Client: The target is a putative quinol monooxygenase from Mammaliicoccus sciuri.

Target sequence: MVEKDYVYCTAIIKSTNKVDYDQLIDIFKELEKNTSEEEGCISFQVIPMLKEKGTIALWEVWKDKEAFYKHHSFSHTIRIAEQKLTEVIVFESSVKLEI

Starting nanobody, numbered sequentially: DVQLVESGGGLVQAGGSLRVSCAASGRTSSNYAMGWFRQAPGKEREFVAAIRWISGSPYYADSVKGRFTISRDSAKNTVYLQMNSLKPEDTAVYYCAAIVFYQSRNGQLQLPDYYWGQGTQVTVSS

In silico complex, binder last:
Amino acid sequence: MVEKDYVYCTAIIKSTNKVDYDQLIDIFKELEKNTSEEEGCISFQVIPMLKEKGTIALWEVWKDKEAFYKHHSFSHTIRIAEQKLTEVIVFESSVKLEI
Amino acid sequence: DVQLVESGGGLVQAGGSLRVSCAASGRTSSNYAMGWFRQAPGKEREFVAAIRWISGSPYYADSVKGRFTISRDSAKNTVYLQMNSLKPEDTAVYYCAAIVFYQSRNGQLQLPDYYWGQGTQVTVSS
Repeated sequence: MVEKDYVYCTAIIKSTNKVDYDQLIDIFKELEKNTSEEEGCISFQVIPMLKEKGTIALWEVWKDKEAFYKHHSFSHTIRIAEQKLTEVIVFESSVKLEI
Repeated sequence: DVQLVESGGGLVQAGGSLRVSCAASGRTSSNYAMGWFRQAPGKEREFVAAIRWISGSPYYADSVKGRFTISRDSAKNTVYLQMNSLKPEDTAVYYCAAIVFYQSRNGQLQLPDYYWGQGTQVTVSS
């Protein structure tokens, strides 16, 4: 498989303060573990940023666009998204995505 | 809000086919997907198939790829799931879902909202 078609995504997300920051990191580290097991996930990294700002960086590499869309359809992703624990501050991708 | 109404579930023999449909009503976004999830007894709800609304590009769970086909009728705000070569392990309640990305009032992109139908039972007998 030629890697030049990989989809790269970077996000900065910010806590909505529904849980404390350390708990938020634990929740997202579980997401990191489960996401890494998805077939189309090349890399998914949850990087805690400055605690006083309440931010997390996401560094994502997907096999293709389909893998990105499937990620948002897995139960482990949906459970977290529905809790509204974070807001997206920055989102950038290496290709145009339907979002 | 989006309201989702499924129909077409039922009992079918293994190897058979069934088609389910889901009609959406209410305001819909041009940037959402619609699709299907299923939940078997004692199991967590799992993704089956979805179609991105504007492009019409479908995507599938690996377990159904090649057997199930999702399609849409944009004029009716309806998605269809054609299920062929059904197996007993396909037995589940099938939920229609709408997946909506949107921007907040501050202009920031947010994680998807998920809207769910009431579900329709599909039973595949051996």

Consultant: All structures and binding effects discussed here are predicted rather than measured.

Client: What does Y59G do in the binder's CDR2?

Consultant: The mutant is expected to be a much weaker binder. Y59 lies against the target's helical residues E66, Y69 and K70, and with glycine there is no reliable pose. Removing the ring probably takes away an important supporting surface.

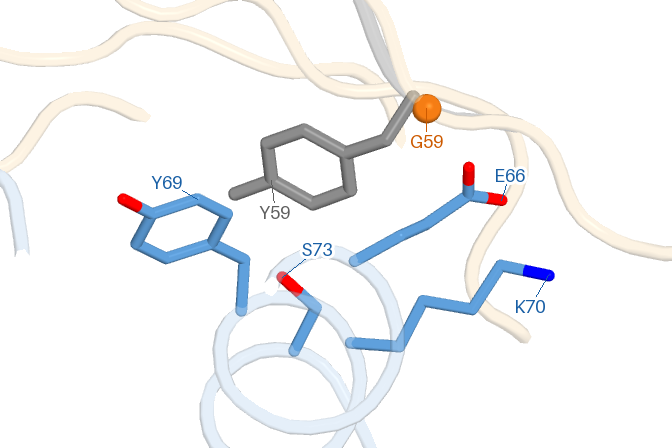
Y59G laid onto the earlier pose near target E66, Y69, K70 and S73, with the old side chain gray, the new residue orange and the target blue. Here and below, any dashes link polar atoms that lie close in one sampled model; a bond that most other predictions lack is treated as absent in the text.

Client: And I99E, in CDR3?

Consultant: It ranks far lower. The binder's I99 only grazes target S73, yet glutamate leaves the pose uncertain. So small a contact hardly explains that, though a charge may be costly in this sheltered-looking spot.

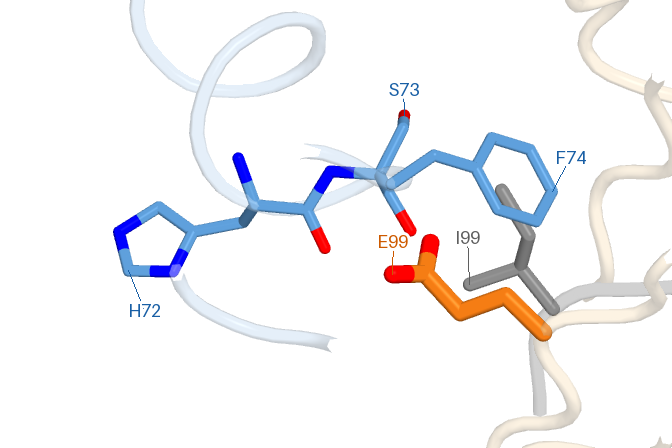
Binder edit I99E beside target H72, S73 and F74.

Client: How does Y59F compare with the starting design?

Consultant: It is computed to be strongly unfavorable. Phenylalanine keeps the ring that meets target E66, Y69 and K70, but no dependable pose emerges. That suggests the tyrosine's hydroxyl matters too.

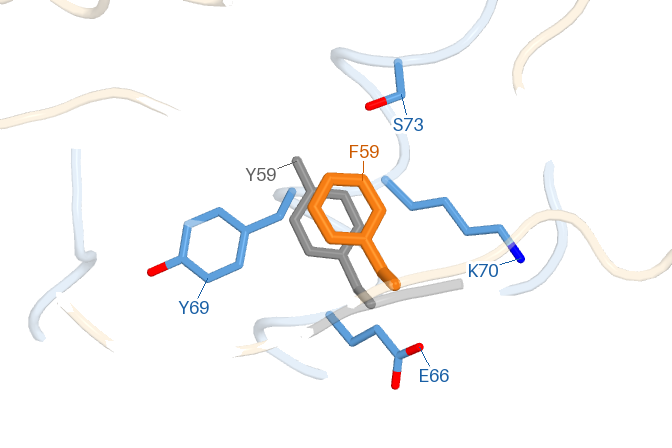
Y59F with target E66, Y69, K70 and S73.

Client: What about F101W, in CDR3?

Consultant: This mutant ranks far higher and becomes the best design so far. F101 touches target H72 and I99; tryptophan keeps both and also reaches F68, plausibly filling the space better with its larger ring system. Elsewhere, binder N31 gains a hydrogen bond to the backbone of target I99, the backbone of binder I54 bonds to target E98, and binder Q108 meets target V88.

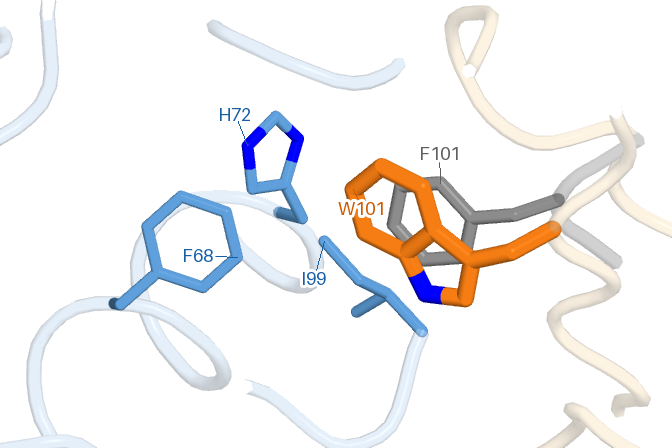
F101W with target F68, H72 and I99.

Client: With W101 carried forward, what does A33Y do in CDR1?

Consultant: A much weaker binder is expected. A33 has no consistent target contact, and tyrosine leaves the complex without a trustworthy pose. The bulky ring may crowd the target or nearby binder residues.

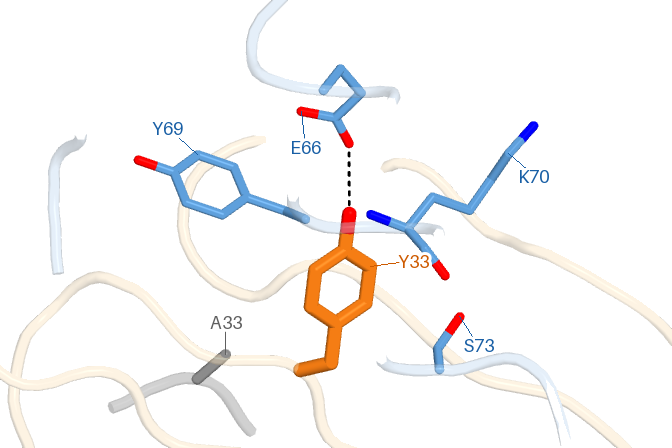
A33Y near target E66, Y69, K70 and S73.

Client: And I99R on the binder?

Consultant: It ranks far below the best design so far. The isoleucine's light touch on target S73 gives way to an uncertain pose. Since both charges fare badly, I infer that this position prefers a nonpolar side chain, perhaps to support CDR3.

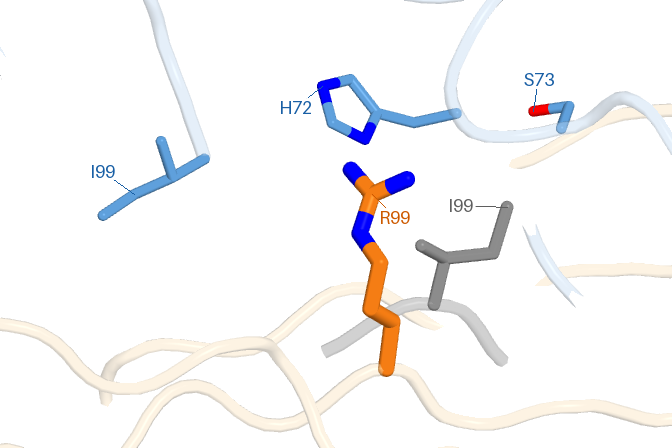
Binder edit I99R near target H72, S73 and I99.

Client: What happens with R52N, in CDR2?

Consultant: The edit is computed to be highly unfavorable. R52 rests against target Y69 and E98 and hydrogen-bonds to E98's backbone. The shorter asparagine makes no lasting contact, and the pose shifts. Hydrogen bonds also disappear from binder N31 to target I99, binder E44 to target S75, and binder I54 to target E98.

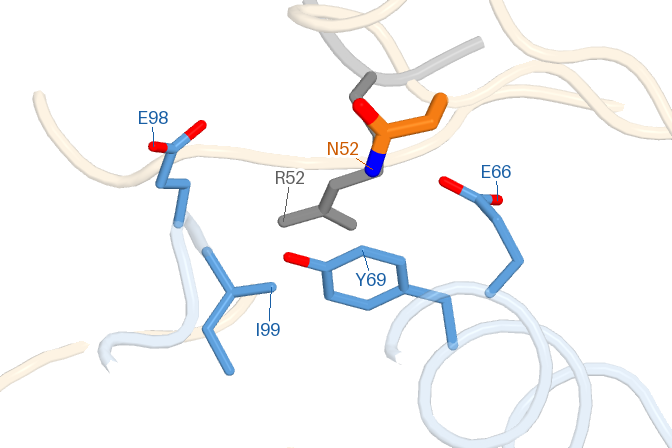
R52N with target E66, Y69, E98 and I99.

Client: How about D113Y, in CDR3?

Consultant: It ranks much lower. D113 forms a salt bridge with target K84, whereas the tyrosine mutant has no well-defined pose. Either the lost charge or the added bulk could be responsible.

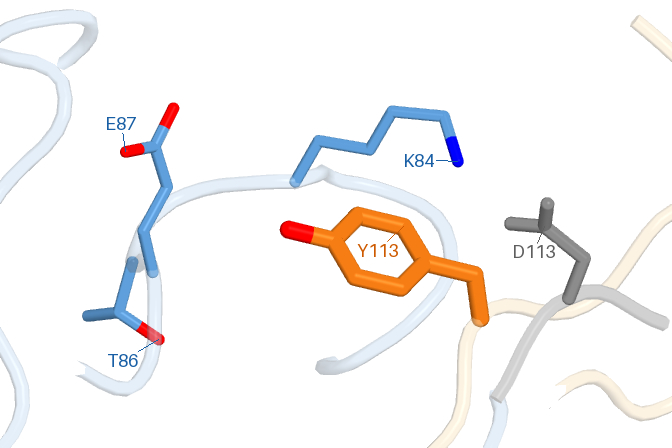
D113Y near target K84, T86 and E87.

Client: What does R52H give?

Consultant: A mutant expected to bind much more weakly. Histidine still touches target Y69 and E98 but lacks arginine's bond to the E98 backbone. Binder I54 and S55 lose hydrogen bonds to E98, and binder E44 leaves target S75. New contacts from binder P112 to target H72 and binder Y114 to target A81 apparently cannot compensate.

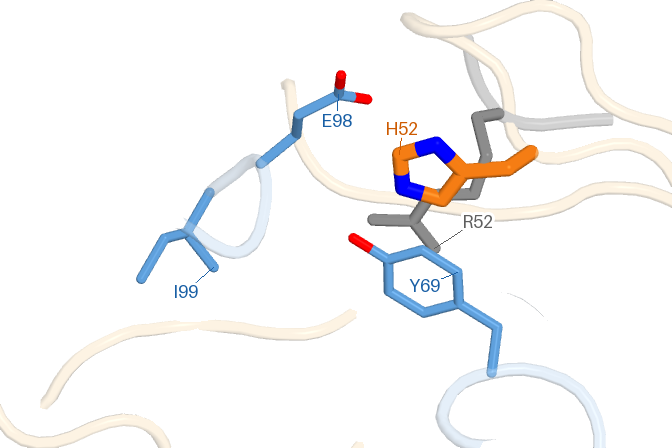
R52H with target Y69, E98 and I99.

Client: And Y114F, in CDR3?

Consultant: That is computed to be very unfavorable. Y114 sits against target I78 and E82 and hydrogen-bonds to the backbone of target H72. Phenylalanine lacks the hydroxyl and yields no reliable pose, so that bond probably helps anchor the loop.

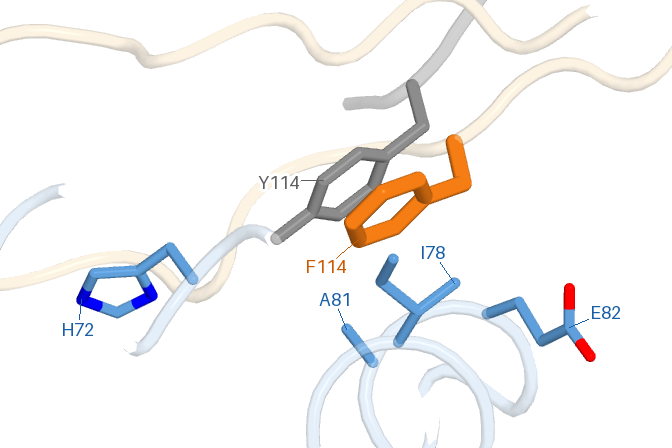
Y114F with target H72, I78, A81 and E82.

Client: What about L111P, in the same loop?

Consultant: It ranks about level, so leucine stays. L111 only brushes target H72, T86 and V88; proline settles against V88, and binder P112 meets target H72. Binder I54 loses its bond to target E98, and binder K65 its salt bridge to target E66, while binder D62 is no longer near the like-charged target E39. These changes may offset one another.

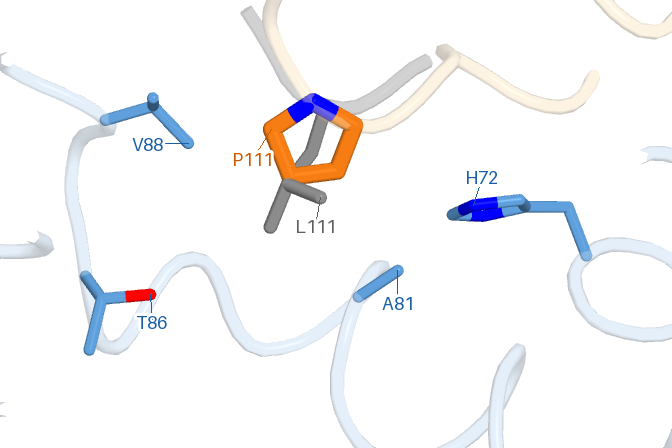
L111P with target H72, A81, T86 and V88.

Client: How does Q103R fare in CDR3?

Consultant: It is expected to be a stronger binder and becomes the best design so far. Q103 has no persistent contact, and arginine just grazes target I99, which does not explain the gain. Attraction to the acidic end of the target chain is possible, but no salt bridge appears.

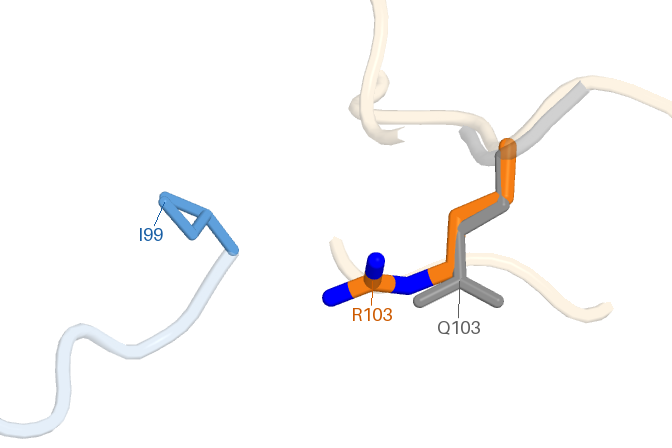
Q103R beside target I99.

Client: With W101 and R103 in place, what does N31T do in CDR1?

Consultant: It ranks far lower. N31 touches target I99 and hydrogen-bonds to its backbone, while threonine, probably too short, keeps neither interaction. The backbones of binder I54 and S55 also lose their bonds to target E98, although binder R52 gains a salt bridge there.

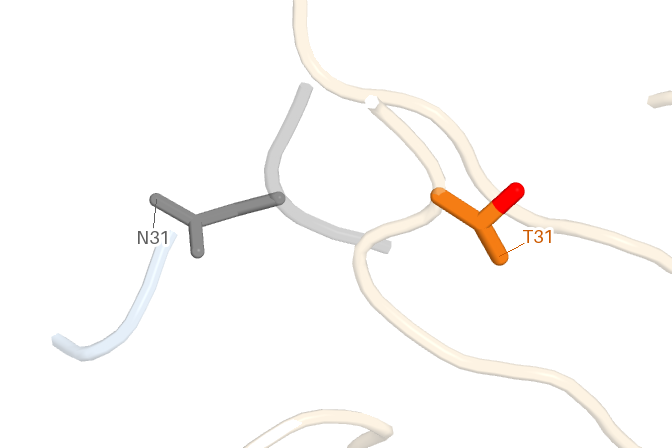
N31T, with the old binder laid onto the new pose and no target residue close enough to draw.

Client: And W101Y?

Consultant: The computed effect is strongly unfavorable. Tryptophan spans target F68, H72 and I99, but tyrosine retains only I99. Like the original phenylalanine, it misses F68, suggesting that this site needs tryptophan's broad double ring.

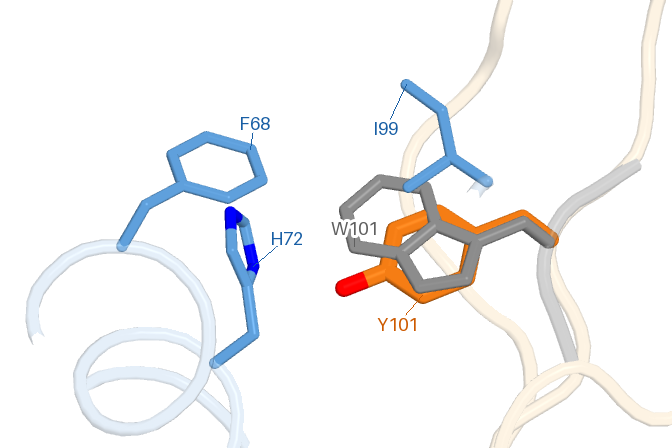
W101Y with target F68, H72 and I99.

Client: What does D113N do?

Consultant: Predicted binding is essentially unchanged, and aspartate stays. The salt bridge to target K84 becomes a hydrogen bond, and binder L111 gains contact with target A81. The charge thus looks dispensable, so tyrosine's trouble here more likely comes from its size or shape.

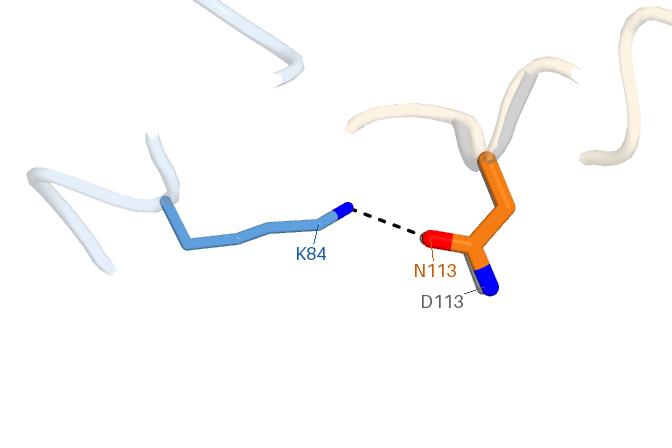
D113N beside target K84.

Client: How about L111V?

Consultant: It ranks about the same and is not carried forward. Leucine's faint contacts with target H72, T86 and V88 become equally faint ones with A81 and V88. Together with the proline result, this suggests a tolerant position.

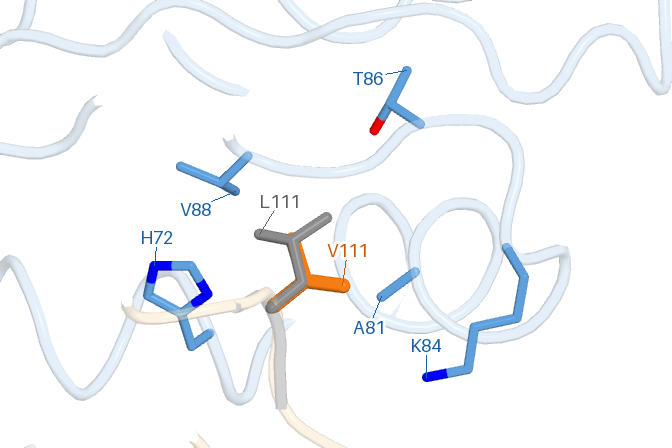
L111V near target H72, A81, K84, T86 and V88.

Client: And L109H, also in CDR3?

Consultant: The edit is computed to be roughly neutral, so leucine remains. Histidine covers the same target residues, F91 and I99, its ring apparently an adequate substitute. Binder R52 gains a salt bridge to target E98, and binder Q108 touches target F91 and bonds to its backbone, without improving the ranking.

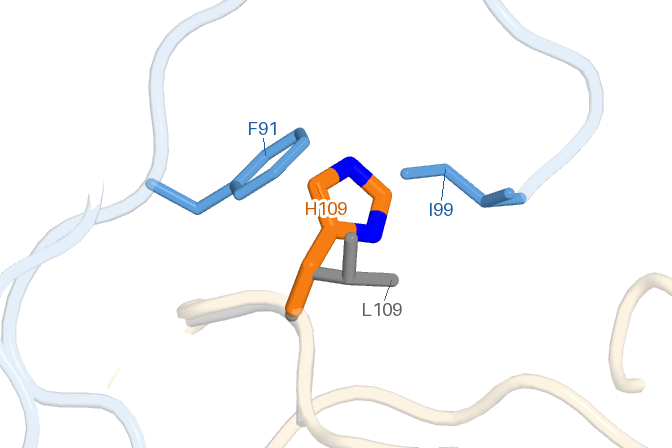
L109H with target F91 and I99.

Client: What happens with R52L?

Consultant: This mutant is expected to be a weaker binder. Leucine keeps arginine's contact with target Y69 but not E98. Binder N31 loses its bond to target I99, and binder I54 and S55 their backbone bonds to E98. CDR3 gains contacts, from Q108, L111 and P112 to target F91, A81 and H72 respectively. All three replacements for R52 disturb the bonds around E98, so its length and charge may help organize that region.

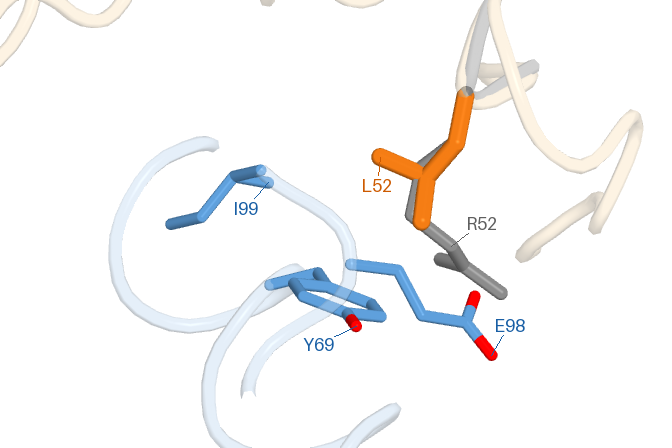
R52L with target Y69, E98 and I99.

Client: And Y59A?

Consultant: It ranks far lower. In the best design so far, Y59 lies against target E66, Y69 and K70 and hydrogen-bonds to S73; alanine merely brushes K70. Binder I54 loses its bond to target E98 and binder D62 its salt bridge to target K70, though binder R52 gains one to E98. With the glycine and phenylalanine results, this points to a need for the whole tyrosine, hydroxyl included.

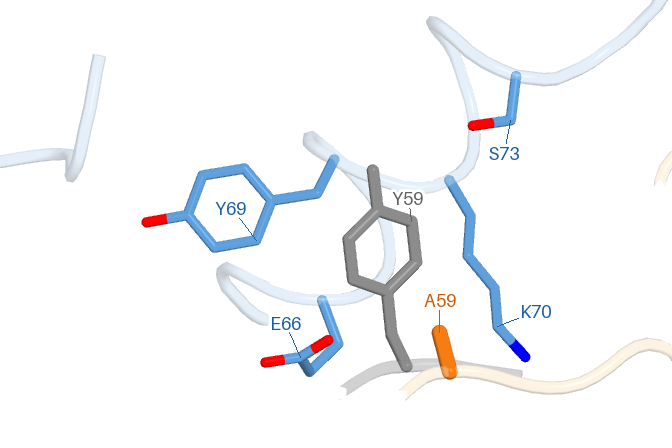
Y59A with target E66, Y69, K70 and S73.

Client: Which design is best overall?

Consultant: The F101W/Q103R mutant, which ranks far above the start and has a confidently predicted interface.

Its sequence is: DVQLVESGGGLVQAGGSLRVSCAASGRTSSNYAMGWFRQAPGKEREFVAAIRWISGSPYYADSVKGRFTISRDSAKNTVYLQMNSLKPEDTAVYYCAAIVWYRSRNGQLQLPDYYWGQGTQVTVSS

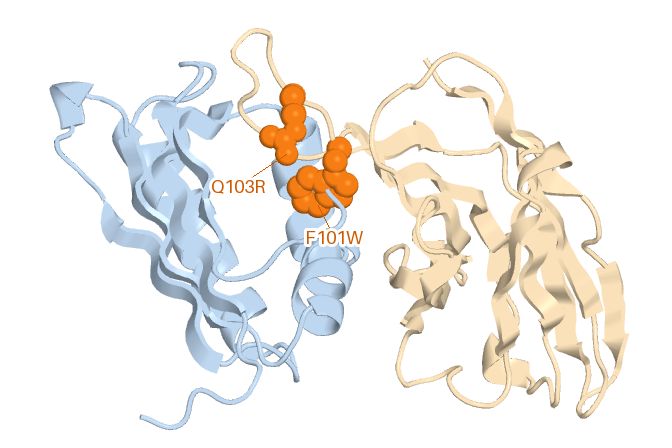
The final complex, with the target pale blue, the binder pale orange and the side chains that differ from the start as orange spheres.

Client: What does this target want from a binder?

Consultant: The predictions favor aromatic side chains against its helices: tryptophan at binder position 101 to span target F68, H72 and I99, and tyrosines at 59 and 114, whose hydroxyls can bond to target S73 and the H72 backbone. At the target's chain end, E98 and I99, they favor the binder's N31 and R52, with I54 and S55 supplying further hydrogen bonds. Arginine is also preferred at 103, for less clear reasons.

Framework residues complete the modelled interface, although no edit tests them. Binder F37, F47 and W116 cover target S73 and I78, while binder E44 and D62 pair with target R79 and K70.

There is some freedom at binder positions 109, which accepts leucine or histidine, and 111, which accepts leucine, valine or proline. Position 113 needs only a small polar partner for target K84, either aspartate or asparagine. The predictions argue against a charge at the binder's position 99, a bulky ring at 33 or 113, a smaller side chain at 31, 52 or 101, and removing the hydroxyl from Y59 or Y114.